The target was mannose-6-phosphate isomerase.

Target sequence: MEKVNLEDAFASFDERWSPRLAGELNGQAVKLARAEGEFVWHEHGDADELFLVVSGELRIEFRDESDVVLREGELVVVPRGVEHRPVAEEAAEILLFEPTDTRNTGNVETERTETDIERIE

Starting minibinder: GDEEFAAMVYEFLASQTGDQELFEEIVKKAVENPKYAEMAKAITEQFGNDMLAGALIDRIEKELAEKAAAQ

Predicted complex (target, then binder):
Amino acid sequence: MEKVNLEDAFASFDERWSPRLAGELNGQAVKLARAEGEFVWHEHGDADELFLVVSGELRIEFRDESDVVLREGELVVVPRGVEHRPVAEEAAEILLFEPTDTRNTGNVETERTETDIERIE
Amino acid sequence: GDEEFAAMVYEFLASQTGDQELFEEIVKKAVENPKYAEMAKAITEQFGNDMLAGALIDRIEKELAEKAAAQ
């Protein structure tokens, strides 16, 4: 087992909306992502998704419900089938918890790590 | 043409931002044309863990499955 320091982990990458794998447990992945600007309207048909704000602020927009605004230390679980759009007006560091890579369906196995989610070192 | 569609997908993914209008246009074209759906899948595989790539493919697959179910 390896300890992950979140501050160091976020310092290791700059890409927005491009998660890094911090750990895996029970078929679920703990992912770290940089959020900035608007994502797209999206839903996960087969999985719930947890958003936790480590730094900054994240607004999650919903079609038929009030937006949820998360500040540092706050989390929400977006149920499967619920269309949503994450928005970070200023850069935010977030933690995601969701099934390991099931959304990249039909995906090729990689002989290299180019198509795999990059792990935090 | 084909090259124009590929450029749309690359532009969407390389921007690292959620251009909703471009996203919807890519999805529409991919759902209408199986060749474009295959092209989008091939291109997004180059962007492995990118969330925008995942969202694009998930949406295309969802729309295609709904279309097939309607028969």
């Amino acid at each position: 087992m390896e300890k992950v320091n979140l501050e160091d982990a976020f310092a290791s990458f700059d890409e927005r909306w491009s998660p890094r794998l911090a750990g895996e447990l029970n078929g679920q992945a703990v992912k770290l992502a940089r959020a900035e600007g608007e994502f797209v309207w999206h839903e996960h048909g087969d999985a719930d998704e947890l958003f936790l704000v480590v730094s900054g602020e994240l607004r999650i927009e919903f079609r038929d419900e009030s937006d949820v605004v998360l500040r540092e230390g706050e989390l929400v679980v977006v149920p499967r089938g619920v269309e949503h759009r994450p928005v970070a007006e200023e850069a935010a560091e977030i933690l995601l918890f969701e099934p390991t890579d099931t959304r990249n369906t039909g995906n090729v196995e990689t002989e290299r790590t180019e198509t795999d989610i990059e792990r935090i070192e | 043409g084909d090259e124009e569609f590929a450029a749309m997908v690359y532009e969407f993914l390389a921007s690292q931002t959620g251009d909703q209008e471009l996203f919807e246009e890519i999805v529409k074209k991919a759902v209408e044309n199986p060749k474009y759906a295959e092209m989008a899948k091939a291109i997004t595989e180059q962007f492995g863990n990118d969330m925008l790539a995942g969202a694009l493919i998930d949406r295309i697959e969802k729309e295609l499955a709904e279309k097939a179910a309607a028969q």

Every structure described here, like every gain, loss or tie in binding, was computed rather than measured.

## Candidate 1: p.Lys62Arg

Lys62, in the binder's fourth helix, only grazed target Glu43. The p.Lys62Arg variant was predicted to perform on par with the starting design, which remained the reference, the best design so far. Arg62 rested more fully against Glu43, but both side chains are long and positive, so they probably suited this acidic neighbour equally.

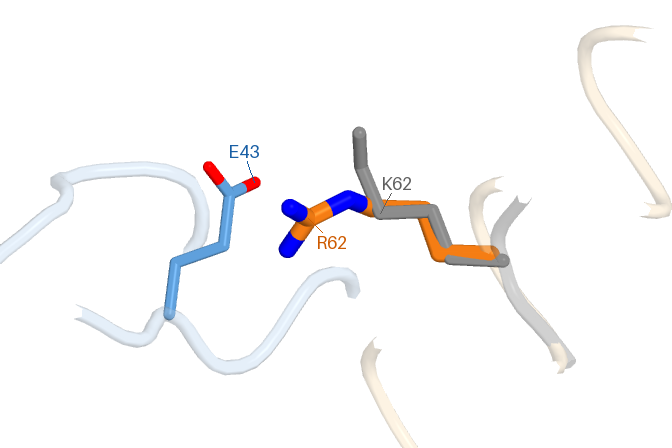
The p.Lys62Arg mutation beside target Glu43, with the old side chain gray, the new one orange and the target blue. Here and below, any dashes link polar atoms that lie close in one sampled model; the text counts only contacts that most of the models share.

## Candidate 2: p.Met51Trp

Binder Met51, in helix 4, nestled among target Trp17, Pro19, Phe39 and Leu96, and its backbone hydrogen-bonded to that of Trp17. The binder bearing p.Met51Trp was expected to stick far worse than the reference and was dropped. It could not be placed reliably on the target. A hydrophobic pocket that accepted flexible methionine probably had no room for a rigid indole.

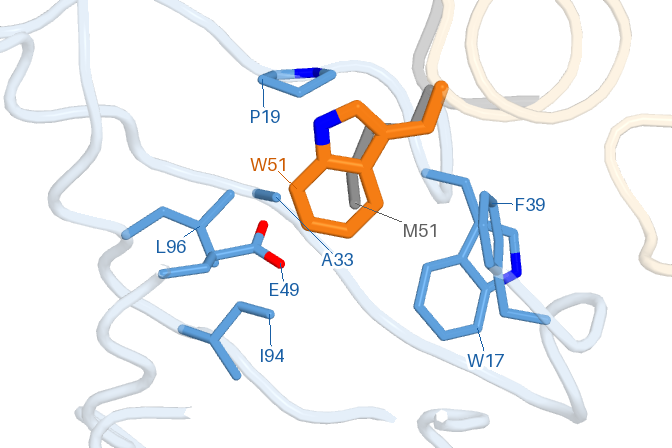
The p.Met51Trp mutation among target Trp17, Pro19, Phe39 and Leu96.

## Candidate 3: p.Glu61Asn

Glu61, in binder helix 4, lightly brushed target Thr105. Compared with the reference, p.Glu61Asn came out equivalent in predicted binding and was not kept. The shorter, neutral Asn61 made no lasting contact, suggesting that the touch on Thr105 had been worth little.

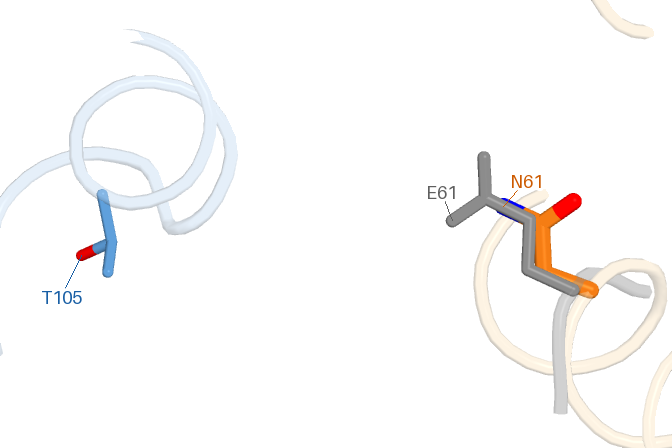
The p.Glu61Asn mutation near target Thr105.

## Candidate 4: p.Gly48Gln

Gly48, in the binder loop before helix 4, just reached target Asn104. The predicted call on p.Gly48Gln was no real effect on binding, so the reference stood. Gln48 found no steady partner on the target. The loop evidently had room for a polar side chain but gained nothing from it.

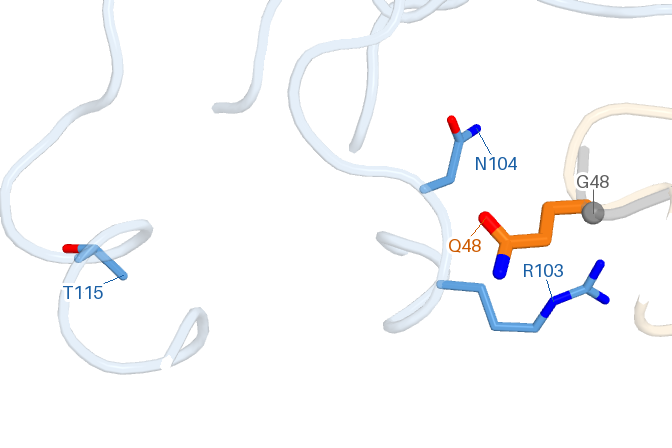
The p.Gly48Gln mutation with target Arg103, Asn104 and Thr115.

## Candidate 5: p.Gly48Leu

The same binder glycine, at the edge of target Asn104, next became leucine. When p.Gly48Leu was weighed against the reference, its modelled binding was judged far worse, and it was discarded. No dependable bound structure emerged, so contacts could not explain the loss. Since glutamine had been tolerated, leucine's branching or hydrophobicity was a likelier cause than a need for glycine.

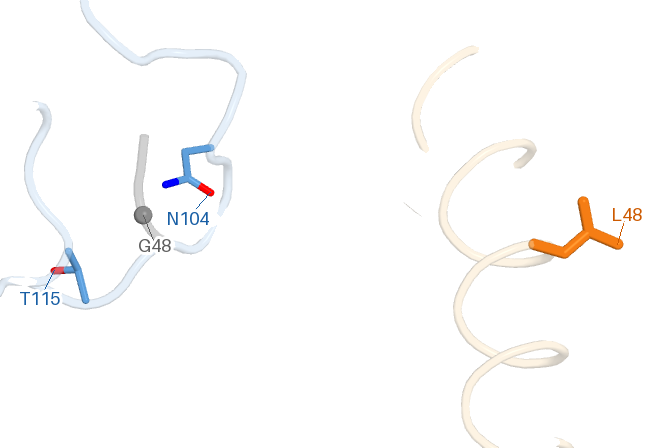
The p.Gly48Leu variant laid onto the reference pose, near target Asn104 and Thr115.

## Candidate 6: p.Gln16Phe/p.Asp58Gly

Binder loop residue Gln16 lay against target Arg16 and hydrogen-bonded to its backbone, while Asp58 in helix 4 skimmed target His44 and Arg103. Placed in the reference, p.Gln16Phe/p.Asp58Gly shifted predicted binding unfavorably and was rejected. Phe16 leaned on target Glu36 instead, and Gly58 had no stable contact. Either the lost hydrogen bond or a helix loosened by glycine could have been responsible.

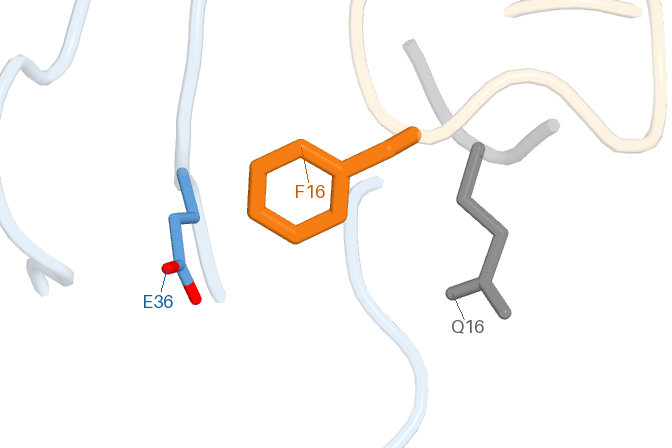
The p.Gln16Phe mutation near target Glu36, with the old binder laid onto the new pose.

## Candidate 7: p.Gly48Pro/p.Asp58Glu

This pair changed the binder's loop Gly48, which grazed target Asn104, and helical Asp58, which grazed target His44 and Arg103. The p.Gly48Pro/p.Asp58Glu variant was predicted to perform better than the reference and replaced it. Glu58 hydrogen-bonded to His44, whereas Pro48 only brushed target Thr105. Glutamate's extra methylene plausibly supplied the necessary reach, and proline may have stiffened the loop, but neither mutation was tested alone.

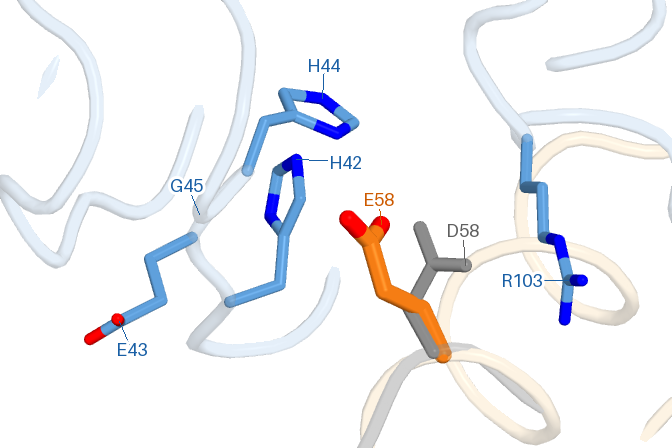
The p.Asp58Glu mutation with target His42, Glu43, His44 and Arg103.

## Candidate 8: p.Asp19Ile/p.Asn49Tyr

In separate binder loops, Asp19 made glancing contact with target Val40, and Asn49 rested on target Ser18. The binder bearing p.Asp19Ile/p.Asn49Tyr was expected to hold the target far more weakly than the reference and was set aside. Its placement was too uncertain to reveal new contacts. Tyrosine may have crowded the interface, or losing small polar residues that favor turns may have distorted the loops.

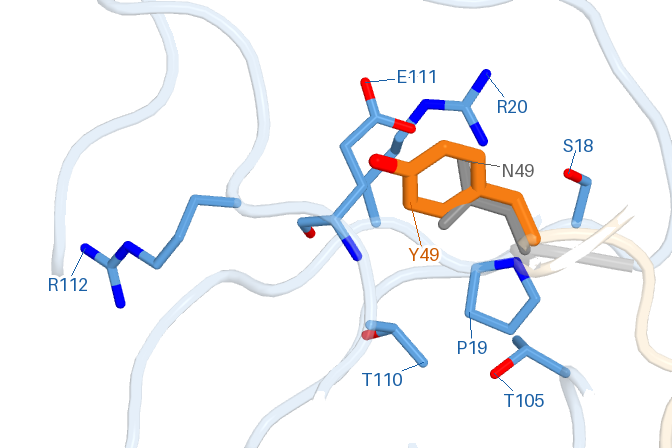
The p.Asn49Tyr mutation laid onto the reference pose, near target Ser18, Pro19 and Arg20.

## Candidate 9: p.Leu52Phe

Leu52, in binder helix 4, sat against target Phe39 and Val40. Compared with the reference, p.Leu52Phe was stronger in predicted binding and was carried forward. Phe52 kept those neighbours and also reached target Trp17, so its ring probably filled this aromatic patch more completely.

Elsewhere, binder Asn49 gained a hydrogen bond to target Glu118, while binder Gln16 and Gly18 lost theirs to the backbones of target Arg16 and Glu38. A single mutation could thus rearrange contacts well beyond its own site.

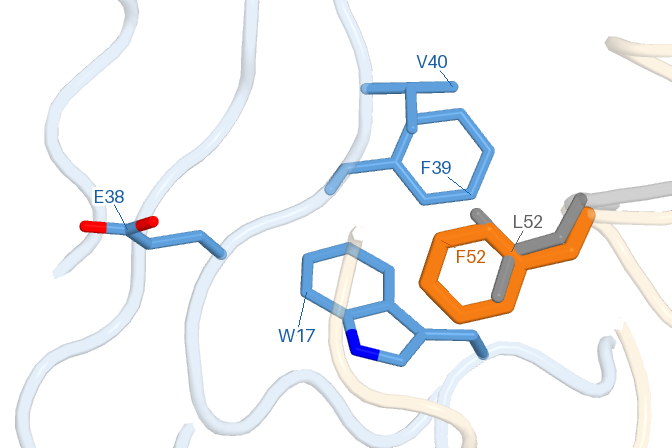
The p.Leu52Phe mutation among target Trp17, Phe39 and Val40.

## Candidate 10: p.Phe12Met/p.Gln20Phe

Binder Phe12 in helix 1 and Gln20 in helix 2 both pressed on target Val40. Gln20 also lay against target Trp41 and hydrogen-bonded to its backbone. The predicted call on p.Phe12Met/p.Gln20Phe was sharply reduced binding, and the reference stood.

Met12 lost steady contact. Phe20 touched target Glu38, Phe39 and Val40, but its ring could not replace the bond to Trp41, and binder Asn49 lost its bond to target Glu118. Either mutation might have done the damage.

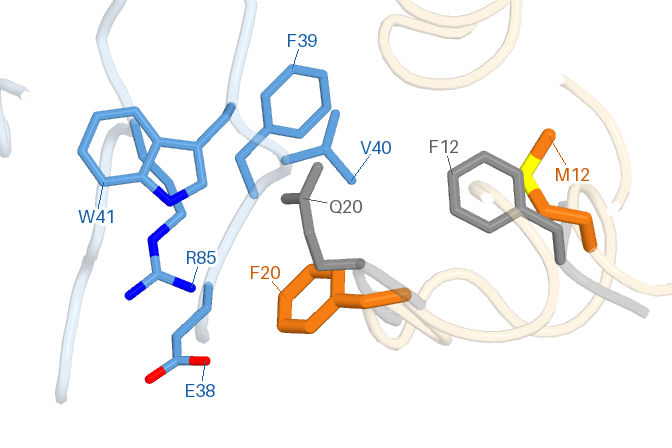
The p.Phe12Met/p.Gln20Phe pair with target Glu38, Phe39, Val40 and Trp41.

## Candidate 11: p.Gln16Asp/p.Gly18Asn

In the binder's first loop, Gln16 now only skimmed target Arg16 and Trp17, and Gly18 skimmed target Glu38, Phe39 and Val40. Assessed against the reference, p.Gln16Asp/p.Gly18Asn was judged far worse in computed binding and was dropped. Asp16 grazed Arg16, Asn18 pressed on Glu38, and the binder shifted on the target. A side chain at position 18 may have obstructed close backbone approach, although the new charge at 16 could also have mattered.

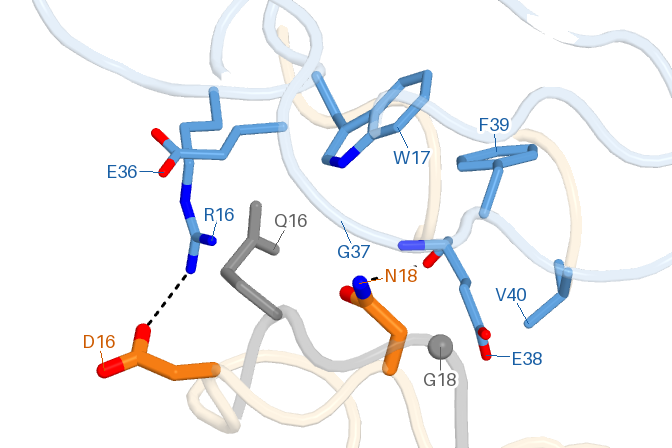
The p.Gln16Asp/p.Gly18Asn pair near target Arg16, Trp17 and Glu38.

## Candidate 12: p.Glu61Gln

In the current reference, Glu61 of binder helix 4 formed a salt bridge with target Arg103. Introducing p.Glu61Gln left predicted binding about where it was, and the reference was unchanged. Gln61 gave up the bridge and found no replacement. Surface salt bridges often repay little more than the cost of taking their charges from water, which may explain why this one was dispensable.

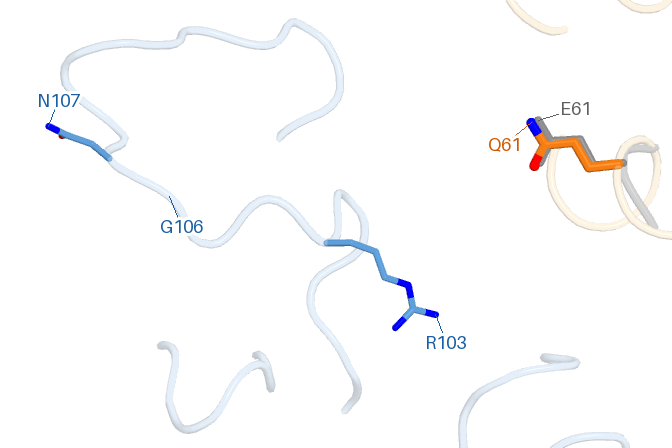
The p.Glu61Gln mutation with target Arg103, Gly106 and Asn107.

## Candidate 13: p.Lys41Ile/p.Ala55Ser

Lys41, in binder helix 3, had no regular target contact, while Ala55 in helix 4 sat on target Phe39. The p.Lys41Ile/p.Ala55Ser variant was predicted to perform worse than the reference and was not kept. Ile41 remained unengaged and Ser55 still met Phe39, so the contacts offered no clear explanation. A hydroxyl against an aromatic ring may have been costly, or isoleucine may have unsettled the binder itself.

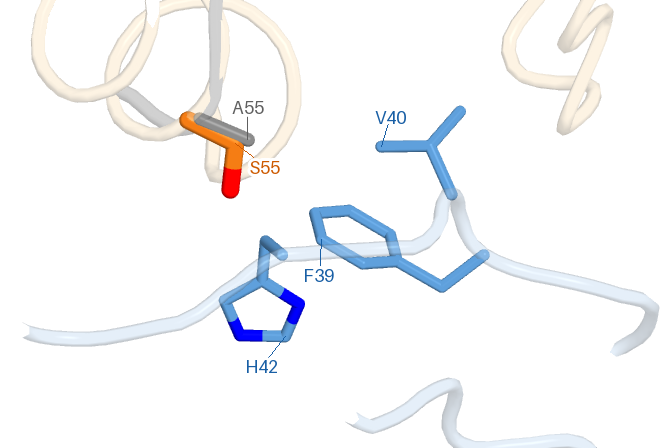
The p.Ala55Ser mutation beside target Phe39, Val40 and His42.

## Candidate 14: p.Phe12Met/p.Gln20Tyr

This candidate again changed binder Phe12, on target Val40, and binder Gln20, which touched Val40 and bonded to the backbone of target Trp41. The binder bearing p.Phe12Met/p.Gln20Tyr was expected to stick far worse than the reference and was discarded.

Neither new residue held a steady contact, although binder Gly18 regained its backbone bond to target Glu38. Losing the grip around Val40 and Trp41 probably outweighed that gain. Because candidate 10 also carried p.Phe12Met, the effects of the two positions remained entangled.

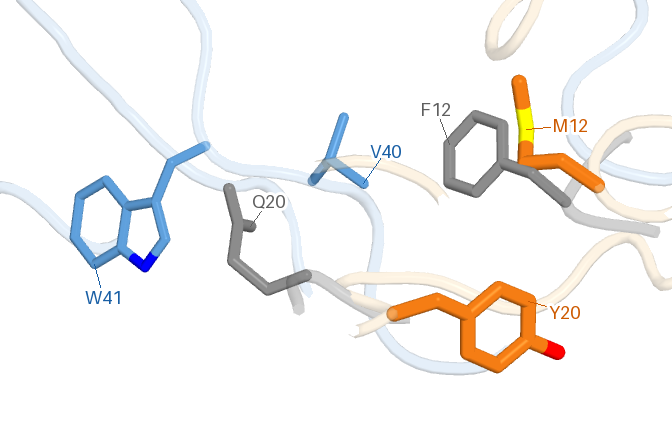
The p.Phe12Met/p.Gln20Tyr pair with target Val40 and Trp41.

## Candidate 15: p.Asp50Ser/p.Glu61Gln

Binder loop residue Asp50 brushed target Trp17 and Ser18, and Glu61 in helix 4 formed the salt bridge to target Arg103. Relative to the reference, p.Asp50Ser/p.Glu61Gln was stronger in modelled binding and became the new reference.

Ser50 kept the same light touches, and Gln61 had no steady partner. Across the interface, hydrogen bonds appeared from the backbone of binder Gln16 to target Trp17, and from binder Thr17 and Gly18 to the backbone of target Glu38. Binder Asn49 and Phe52 drew away from target Ile117 and Val40, respectively.

Since p.Glu61Gln alone had been neutral in the same reference, p.Asp50Ser probably drove the gain, alone or with its partner. Removing a charge beside Met51 may have let the binder settle more favorably.

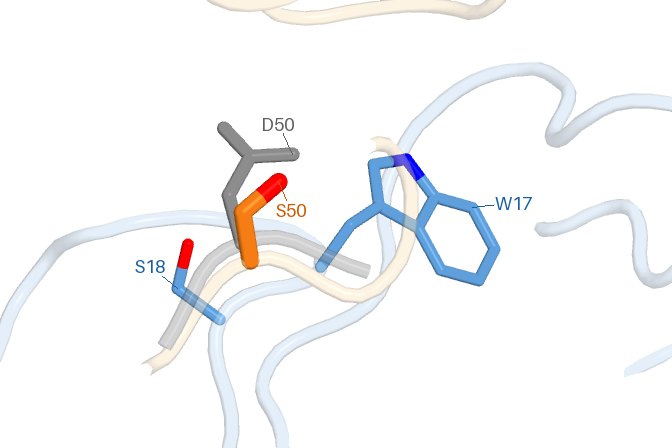
The p.Asp50Ser mutation beside target Trp17 and Ser18.

## Candidate 16: p.Glu45Asp/p.Lys62Arg

Binder Glu45 in helix 3 rested on target Thr115, and Lys62 in helix 4 on target Glu43. Placed in the reference, p.Glu45Asp/p.Lys62Arg left computed binding essentially unchanged and was not adopted. Both residues kept their partners, and the backbone of binder Thr44 gained a hydrogen bond to target Arg103. These charge-preserving swaps apparently altered too little to matter.

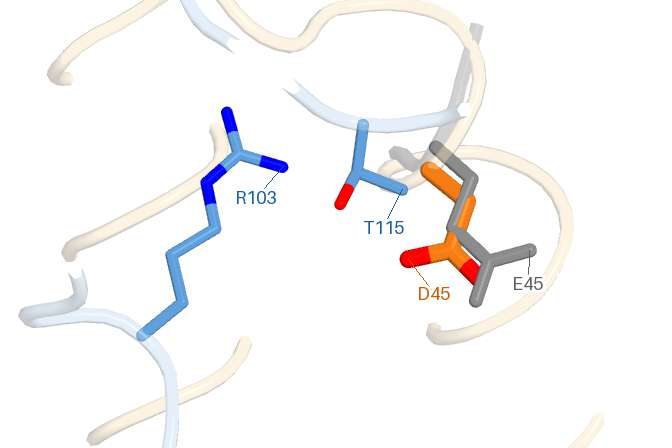
The p.Glu45Asp mutation with target Arg103 and Thr115.

## Candidate 17: p.Thr44Ile/p.Glu45Asp

In binder helix 3, Thr44 lacked a steady target contact, while Glu45 lay against target Thr115. The predicted call on p.Thr44Ile/p.Glu45Asp was no appreciable change in binding, so the reference stood. Neither new residue engaged the target, and binder Lys62 came away from target Glu43. These peripheral contacts therefore seemed to contribute little.

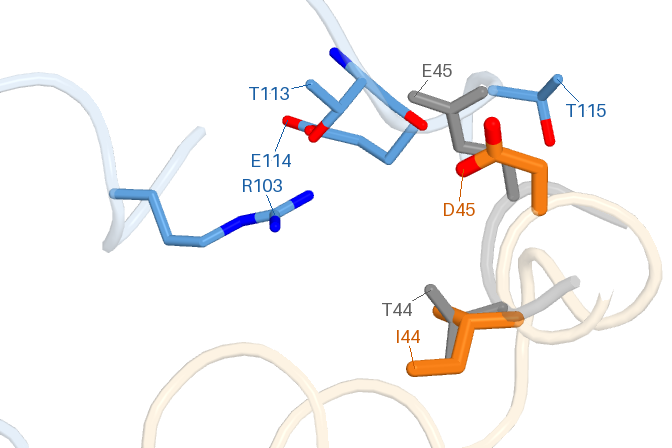
The p.Thr44Ile/p.Glu45Asp pair near target Arg103, Thr113, Glu114 and Thr115.

## What the predictions favor

The best design was candidate 15, which carried p.Gly48Pro/p.Asp50Ser/p.Leu52Phe/p.Asp58Glu/p.Glu61Gln. It was predicted to bind far better than the starting design, and its interface was modelled with confidence.

Final sequence: GDEEFAAMVYEFLASQTGDQELFEEIVKKAVENPKYAEMAKAITEQFPNSMFAGALIERIQKELAEKAAAQ

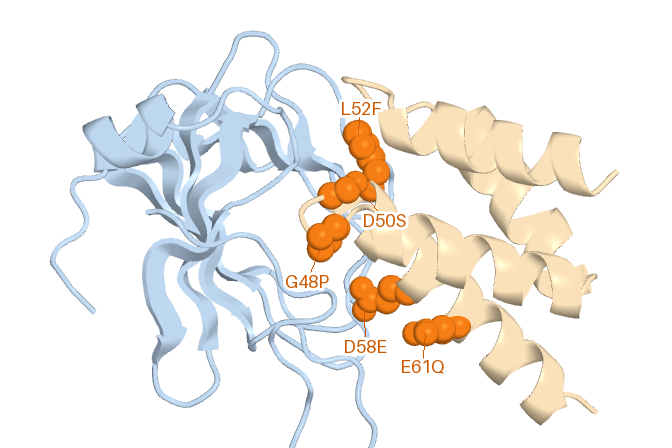
The whole final complex, with the target pale blue, the binder pale orange and the side chains that differ from the start as orange spheres.

The predictions favor a hydrophobic center on binder helix 4. It needs flexible Met51 in the pocket of target Trp17, Pro19, Phe39 and Leu96, aromatic Phe52 against Trp17 and Phe39, and probably small, nonpolar Ala55 over Phe39. Alongside, binder Phe12 and Phe23 cover target Val40.

Around that center, they favor well-placed hydrogen bonds: binder Gln20 to the backbone of target Trp41, the binder loop from Gln16 to Gly18 to target Trp17 and Glu38, binder Asn49 to target Glu118, and binder Glu58 to target His44. Glu58 was favored together with Pro48, and neutral serine appears preferable to aspartate at binder position 50. Positions 44, 45, 61 and 62 tolerated the changes tried.

The predictions argue against tryptophan at binder position 51 and leucine at 48. On the weaker evidence of paired mutations, they also discourage aromatics at 20 with methionine at 12, tyrosine at 49 with isoleucine at 19, serine at 55 with isoleucine at 41, glycine at 58, and replacing Gln16 or Gly18 in the loop that meets the target's backbone.